Student: The target is a TfoX N-terminal domain-containing protein from Micrococcales, possibly just one domain of it: MTEPDPAELFEDVVEALTAQGARSGRMMGRPMLSIGGRMLACLDDGVLGVRLGAGSAEHTAALALPDSALFSPGRSRRQFRDWVALAPTAGEHWVPYAEAALRRLTA

The starting antibody Fv, numbered sequentially along each chain, is: VH: EVQLVESGGDLVKPGGSLKLSCAASGFTFSSYEMSWVRQTPDKRLEWVATIDQDGDNKYYPDSVKGRFTISRDNAKNTLYLQMSSLKSEDSAMYYCARMDDNFAFFFDYWGQGTLVTVSA VL: DIVMTQSPSSLTVTAGEKVTMSCTSSQSLLSLMFGEEALTWYQQKPGQPPKVLIYWADFRASGVPDRFTGSGSGTDFTLTISSVQAEDLAVYYCQNSLNRSSTFGGGTKLELK

The predicted pose of the binder on its target:
């Protein structure tokens, strides 16, 4: 069985979210999606960071997925409370949670 | 152990030129944005220049733009600052600094500094 | 440019006292990109270069003692030392770390009686 390619999974997220008005780009060399100058998702070291907001139902649900964790980009490994890192093995969840992040930032 | 060692500071006359060097060790130099930050005699800290990992993008404040050039040689693990048209207000301790990669623009390691004095 | 203002300019205290110092910015340091406060504190002891103490407003850098606490949001930030030690004699600087155009406060000098 072939392991999911994070870059290919992220392309699906880009297609779905740009169709809904998000902009794709890069931040410090990392592919990312934003709306209104606010990052909603970021591909870092093979995982998808999604900005779900601490205390939301989506944040809690995303953290319960296998191999998920608080998003901790970069070498310092500081965790960002509002962000969840989704593993490629949860690739079917990447688009739905990126869409949840978009809804949160546009509400 | 991260180490940054600056050299090349000197006494120069106004209008003169000077090139500073910073030898880096203890980390993968090419993986980090690098900066020069200076401390003037009144102890104020001023950012001077930043260069990205491969040297493609360089950033300067207006006070030094056009007079200073930051560069790096990743094969030699060395950061440089070429200064020209020096003014008395450029007198400072010049620090080599490594920029952290945790999405905030701060300097996690600093060298000991090299002193530049611009005096008639 | 974002102007960073620190107060007081100096403090003289007795070892063991609690110390609070202030940093204000001319505009919000909330990173819209990340939803976190991009404010950094440095400690500079006499004869030494600055050393990072706290970043993202409240996160202690590796090796920094628990007595150092950063707090605040928006434009108003505080560094607290819960029980000052002799080795804490230094100048403390705050820095706007929101973008590459870094600006620093003027510093707060901490002295012991």
């Amino acid at each position: 069985m072939t392991e999911p390619d994070p870059a290919e999974l992220f392309e699906d997220v880009v297609e779905a979210l740009t169709a809904q008005g998000a902009r794709s780009g890069r931040m410090m060399g990392r592919p990312m999606l934003s709306i209104g100058g606010r990052m909603l998702a970021c591909l870092d070291d093979g995982v998808l960071g999604v900005r779900l907001g601490a205390g939301s139902a989506e944040h809690t649900a995303a953290l319960a997925l296998p191999d998920s964790a608080l998003f901790s980009p970069g070498r310092s490994r500081r965790q960002f409370r509002d962000w969840v890192a989704l593993a490629p093995t949860a690739g079917e969840h990447w688009v739905p949670y990126a869409e949840a992040a978009l809804r949160r930032l546009t509400a | 152990e991260v180490q940054l060692v600056e050299s090349g500071g000197d006494l120069v006359k106004p209008g003169g030129s000077l090139k500073l060097s910073c030898a880096a060790s203890g980390f993968t130099f090419s993986s980090y944005e690098m900066s020069w930050v200076r401390q003037t005699p009144d102890k104020r800290l001023e950012w001077v220049a930043t260069i990205d990992q491969d040297g493609d993008n360089k950033y300067y404040p207006d006070s030094v733009k056009g007079r200073f050039t930051i560069s790096r040689d990743n094969a030699k693990n060395t950061l440089y600052l070429q200064m020209s048209s020096l003014k008395s207000e450029d007198s400072a301790m010049y620090y080599c600094a490594r920029m952290d990669d945790n999405f905030a623009f701060f300097f996690d390691y600093w060298g000991q500094g090299t002193l530049v004095t611009v005096s008639a | 440019d974002i102007v960073m203002t620190q107060s007081p300019s100096s403090l003289t205290v007795t070892a063991g006292e609690k110390v609070t110092m202030s940093c204000t910015s001319s505009q919000s340091l909330l990173s819209l990109m990340f939803g976190e406060e991009a404010l950094t504190w440095y400690q500079q002891k006499p004869g030494q270069p600055p050393k990072v103490l706290i970043y993202w407003a409240d996160f202690r850098a590796s090796g920094v003692p628990d007595r150092f606490t950063g707090s605040g949001s928006g434009t108003d930030f505080t560094l607290t030392i819960s029980s000052v030690q002799a080795e804490d004699l230094a100048v403390y600087y705050c820095q706007n770390s929101l973008n590459r155009s870094s600006t620093f406060g003027g510093g707060t000098k901490l002295e012991l009686k």

The structures and every change in binding are computational predictions, unconfirmed by measurement.

In the first step, is light-chain Phe34Val, in CDR-L1, a predicted upgrade or downgrade?

Tutor: A large predicted upgrade, and it becomes the parent. Phe34 rests against target Met39 and Phe80, with a hydrogen bond from its backbone to target Trp83. Valine keeps only the Phe80 contact. Meanwhile, heavy-chain Phe103 shifts from target Met28 to Met39, heavy-chain Met99 meets Met28, and heavy-chain Gln53 hydrogen-bonds to the Met28 backbone. The smaller side chain may let the heavy chain settle more snugly.

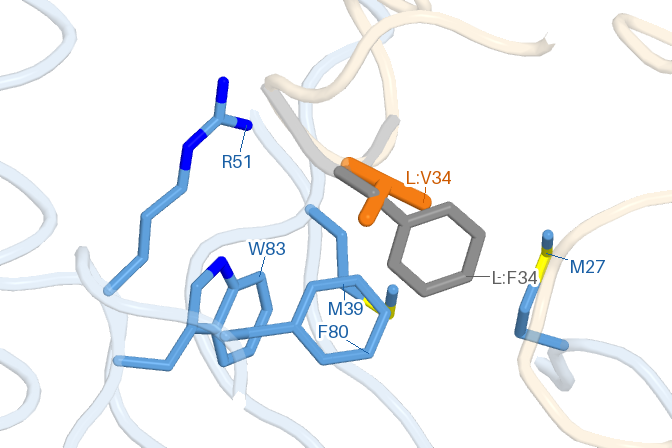
Light-chain Phe34Val near target Met39, Phe80 and Trp83, with the old side chain gray, the new one orange and target residues blue. Dashes in these pictures mark polar contacts in a single prediction; the text follows the consensus of the predictions, so the two can differ.

Student: What verdict do the predictions give light-chain Phe59Ile, in CDR-L2?

Tutor: Strongly unfavourable; predicted binding falls, so the parent stays. Both side chains touch target Arg78, but light-chain Tyr55 loses its own contact with that arginine. A flat aromatic face can stack against arginine's charged end, which branched isoleucine probably cannot imitate.

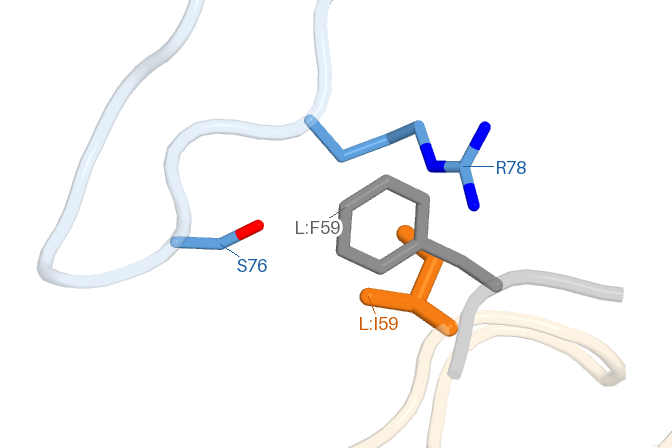
Light-chain Phe59Ile with target Ser76 and Arg78.

Student: Do heavy-chain Glu33Trp, Gln53Arg and Asp100Trp together leave predicted affinity intact?

Tutor: Yes, it is about the same, and none is kept. In CDR-H1, Trp33 lies against target Met28, which glutamate only grazed. In CDR-H2, Arg53 repeats glutamine's hydrogen bond to the Met28 backbone. In CDR-H3, Asp100 hardly reached Met28, whereas Trp100 bonds to the target Gly74 backbone and touches Ser76. However, heavy-chain Asn102 loses its hold on Ser76, and heavy-chain Phe105 leaves target Met27. Gains and losses may cancel, though the substitutions cannot be judged separately.

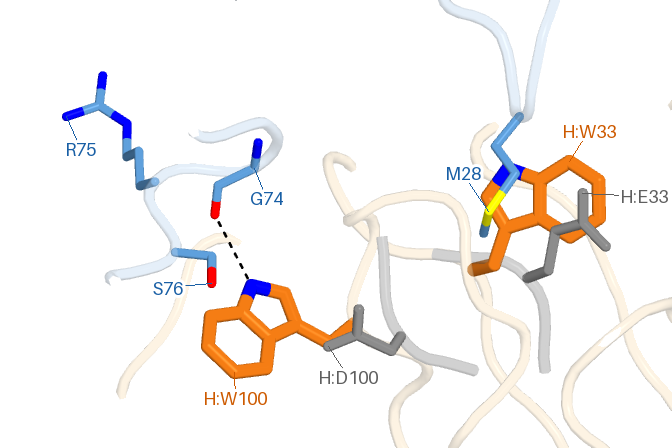
Heavy-chain Asp100Trp and Glu33Trp with target Met28, Gly74, Arg75 and Ser76.

Student: Would light-chain Met33Tyr, in CDR-L1, count as affinity-maturing?

Tutor: No, it erodes predicted affinity and is dropped. Like methionine, tyrosine touches target Met27, Gly37, Arg38 and Met39, and its backbone bonds to target Arg51. But a hydrogen bond between its backbone and that of Met39 disappears, and light-chain Glu36 comes away from target Phe80. The bulky ring plausibly nudges the loop out of position.

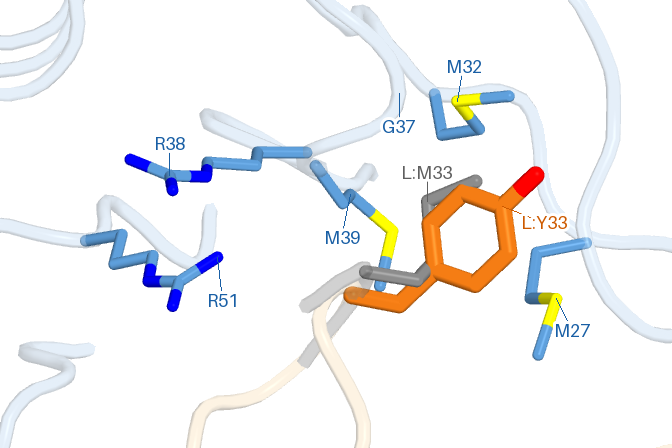
Light-chain Met33Tyr with target Met27, Gly37, Arg38, Met39 and Arg51.

Student: If light-chain Phe59Tyr were the only difference from the parent, would binding remain the same?

Tutor: No, it is predicted to decrease sharply, so Phe59 stays. Tyrosine still lies against target Arg78, and the only loss is heavy-chain Met99's contact with target Met28, which hardly explains so large a drop. With isoleucine also faring badly, I infer that this site prefers a ring without an added polar hydroxyl.

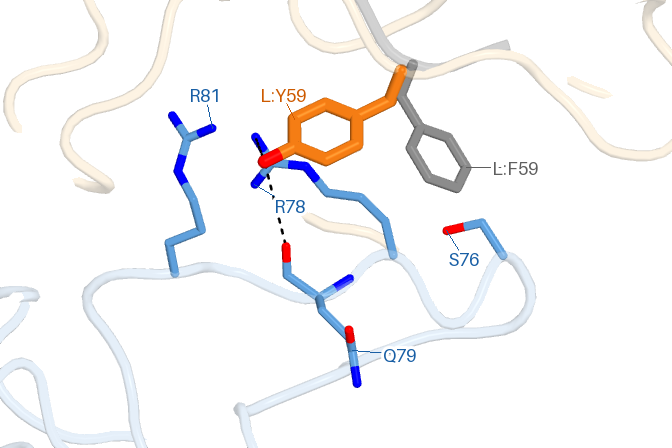
Light-chain Phe59Tyr with target Ser76, Arg78, Gln79 and Arg81.

Student: Is the light-chain Tyr55Arg variant expected to bind less well than the parent?

Tutor: Yes, far less well in the prediction, and it is discarded. Tyr55 is a framework residue, yet it hydrogen-bonds to target Ser76 and nestles against both Ser76 and Arg78. With arginine, no reliable bound arrangement emerges, so its contacts are unknown. Replacing a ring with a positive charge beside Arg78 could well cause repulsion.

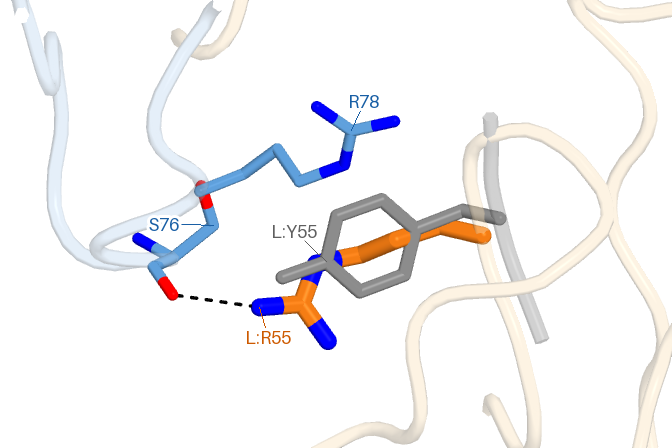
Light-chain Tyr55Arg with target Ser76 and Arg78.

Student: Is heavy-chain Tyr32Leu, in CDR-H1, an upgrade or a downgrade for binding?

Tutor: Neither; it is a predicted sideways move, and the parent stands. Leucine leans on target Arg75 just as tyrosine does, so this contact apparently needs neither the ring nor the hydroxyl.

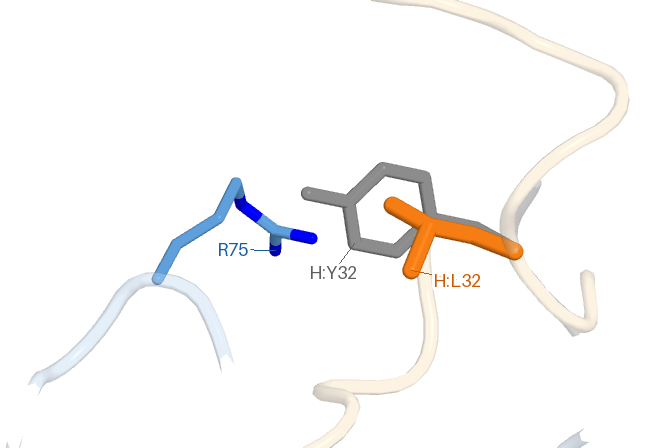
Heavy-chain Tyr32Leu with target Arg75.

Student: What is your verdict on heavy-chain Phe105Tyr, in CDR-H3?

Tutor: Neutral; predicted binding is flat, and Phe105 stays. Either ring sits against target Met27 and Met28, so there seems to be room for a hydroxyl. Light-chain Met33 also picks up target Met32, without evident benefit.

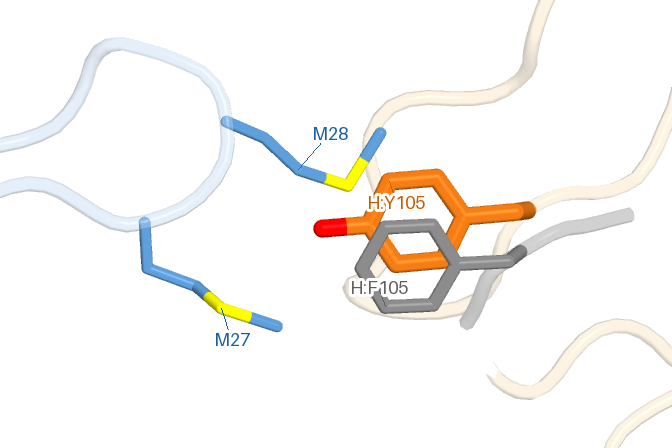
Heavy-chain Phe105Tyr with target Met27 and Met28.

Student: Does heavy-chain Asp100Ser, on its own, leave affinity where it is?

Tutor: No, predicted affinity increases, making this the new parent. Both residues only brush target Met28. Elsewhere, heavy-chain Met99 leaves Met28, heavy-chain Asn102 loses its hydrogen bond to target Ser76, and light-chain Glu36 leaves target Phe80. The contacts therefore do not explain the gain. A small, uncharged residue might suit the shape of CDR-H3, but that is a guess.

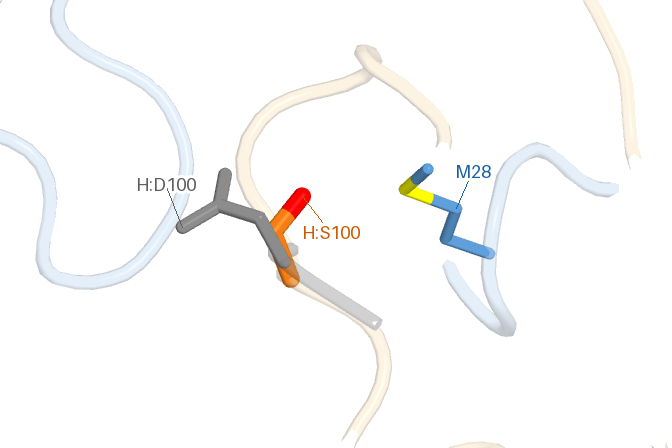
Heavy-chain Asp100Ser with target Met28.

Student: Would light-chain Leu32Ile, in CDR-L1, mature affinity?

Tutor: No, computed affinity stays flat, and leucine is retained. Leucine skims target Gly37, Arg38 and Arg51, while isoleucine makes firmer contact with Arg38. Moving the branch point of a hydrophobic side chain seems to matter little here.

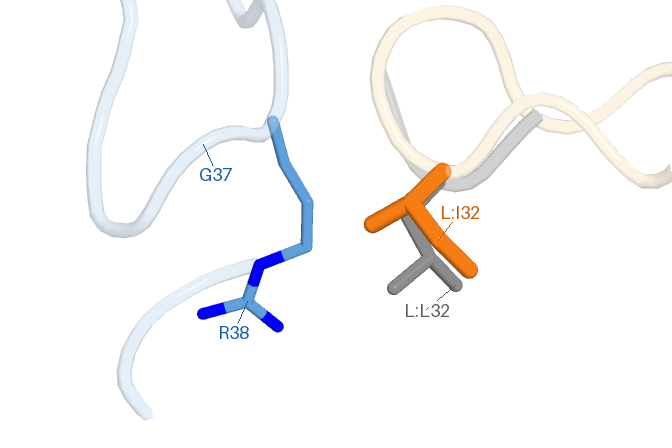
Light-chain Leu32Ile with target Gly37 and Arg38.

Student: With heavy-chain Phe103Thr, in CDR-H3, as the only change, would binding remain the same?

Tutor: No, predicted binding decreases greatly, and the substitution is rejected. Phe103 fits among target Met27, Arg30, Met39, Cys42, Phe71, Pro73 and Phe80, a mostly hydrophobic pocket. Threonine reaches only Met27 and Pro73. Light-chain Glu36 regains Phe80, but that seems poor compensation for leaving much of the pocket empty.

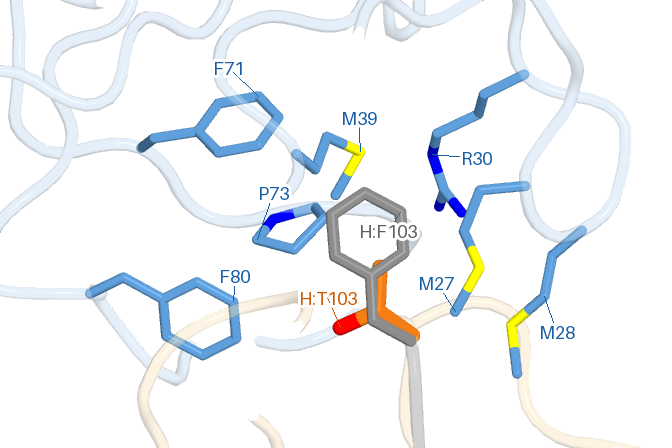
Heavy-chain Phe103Thr with target Met27, Arg30, Met39, Phe71, Pro73 and Phe80.

Student: Does combining heavy-chain Phe103Asn with light-chain Glu36Tyr and Tyr55His give a variant that binds less well than the parent?

Tutor: Yes, it is predicted to bind far less well, and the parent is unchanged. The complex is too uncertain to assign new contacts. The substitutions remove the pocket-filling ring, the salt bridge from Glu36 in CDR-L1 to target Arg78, and the tyrosine that holds target Ser76 and Arg78. A small polar residue at heavy-chain 103 echoes the threonine result, but no one substitution can be blamed.

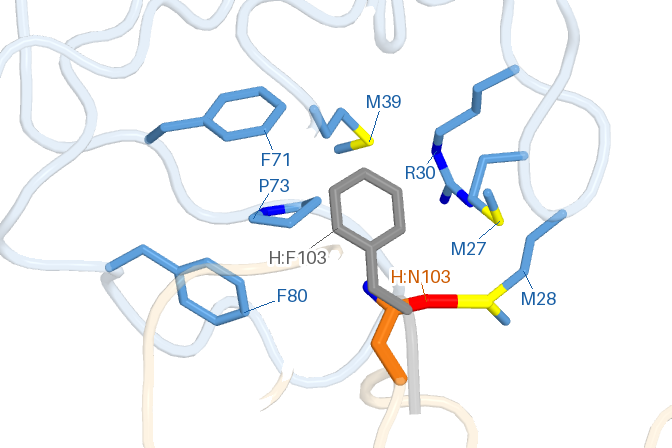
Heavy-chain Phe103Asn with target Met27, Arg30, Met39, Phe71, Pro73 and Phe80.

Student: Is heavy-chain Asp101Glu, in CDR-H3, an upgrade or a downgrade?

Tutor: Neither, according to the prediction, so aspartate stays. Both residues touch target Gly74 and bond through their own backbone to target Arg30. The longer glutamate adds packing and a salt bridge with Arg30, but gives up aspartate's hydrogen bond to the target Arg75 backbone. It looks like an even trade.

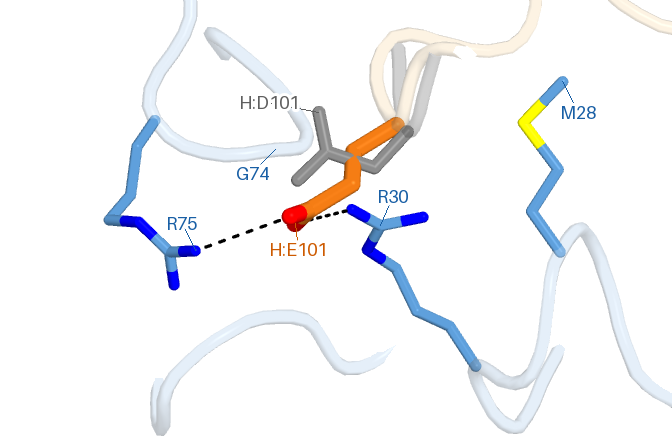
Heavy-chain Asp101Glu with target Arg30, Gly74 and Arg75.

Student: What verdict goes to heavy-chain Ala104Gly and Asp108Ala together with light-chain Met33Leu?

Tutor: Favourable; predicted binding goes up, and all three enter the parent. In CDR-H3, position 104 only grazes target Met28 either way, and position 108 has no lasting target contact. Light-chain Leu33 exchanges target Gly37 and Arg38 for Met27, while keeping its Met39 packing and its backbone bonds to Met39 and Arg51. Unlike tyrosine, it may be compact enough to preserve the loop's fit.

Around the substitutions, heavy-chain Asn102 gains target Pro73, heavy-chain Phe103 swaps target Phe80 for Met28, light-chain Glu36 regains Phe80, and heavy-chain Phe105 leaves Met27. The credit belongs to the set, since none is tested alone.

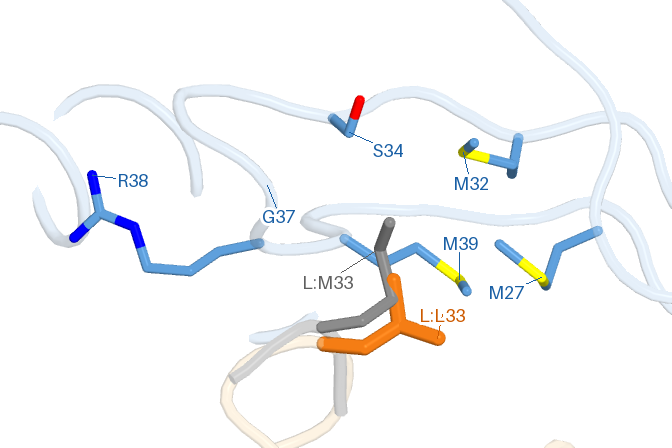
Light-chain Met33Leu with target Met27, Gly37, Arg38 and Met39.

Student: Does light-chain Arg100Tyr, in CDR-L3, leave affinity intact?

Tutor: Yes, predicted affinity is intact, and the substitution is not carried forward. Neither side chain makes sustained contact with the target, which probably explains why losing the charge matters so little.

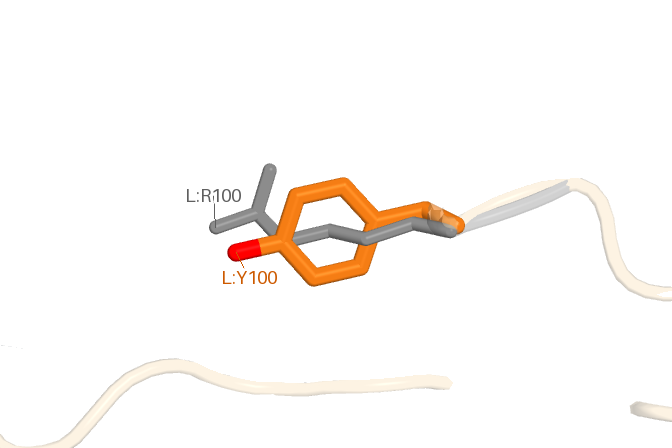
Light-chain Arg100Tyr, with no target residue close enough to be drawn.

Student: Which design comes out best overall?

Tutor: The one carrying light-chain Met33Leu and Phe34Val with heavy-chain Asp100Ser, Ala104Gly and Asp108Ala. It is predicted to bind far better than the start, with a confidently modelled interface.

Its sequence is: VH: EVQLVESGGDLVKPGGSLKLSCAASGFTFSSYEMSWVRQTPDKRLEWVATIDQDGDNKYYPDSVKGRFTISRDNAKNTLYLQMSSLKSEDSAMYYCARMSDNFGFFFAYWGQGTLVTVSA VL: DIVMTQSPSSLTVTAGEKVTMSCTSSQSLLSLLVGEEALTWYQQKPGQPPKVLIYWADFRASGVPDRFTGSGSGTDFTLTISSVQAEDLAVYYCQNSLNRSSTFGGGTKLELK

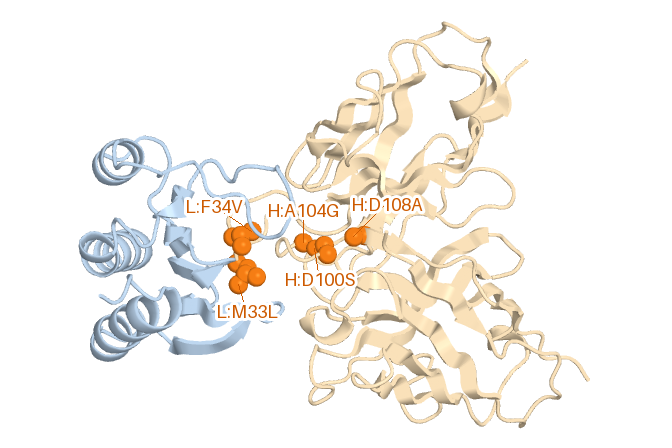
The whole final complex, with the target pale blue, the binder pale orange and side chains that differ from the start as orange spheres.

Student: So what does this target want from a binder?

Tutor: The predictions favour a large hydrophobic ring at heavy-chain 103, filling the pocket around target Met27, Met39, Phe71 and Pro73. They also favour surrounding target Arg78 with light-chain aromatics, Tyr55, Trp56 and Phe59, while light-chain Glu36 and Asp58 supply salt bridges. Trp56 and Asp58 are never varied, so their importance is inferred from contacts alone.

In CDR-L1, the predictions favour small, hydrophobic valine at 34 and a non-aromatic side chain at 33 that preserves the backbone bond with target Met39. At heavy-chain 100 they prefer serine to aspartate. Heavy-chain 32, 101 and 105 and light-chain 32 and 100 tolerate the replacements tried alone, without gain.

They argue against a small polar residue at heavy-chain 103, arginine at light-chain 55, tyrosine at light-chain 33, and either isoleucine or tyrosine at light-chain 59.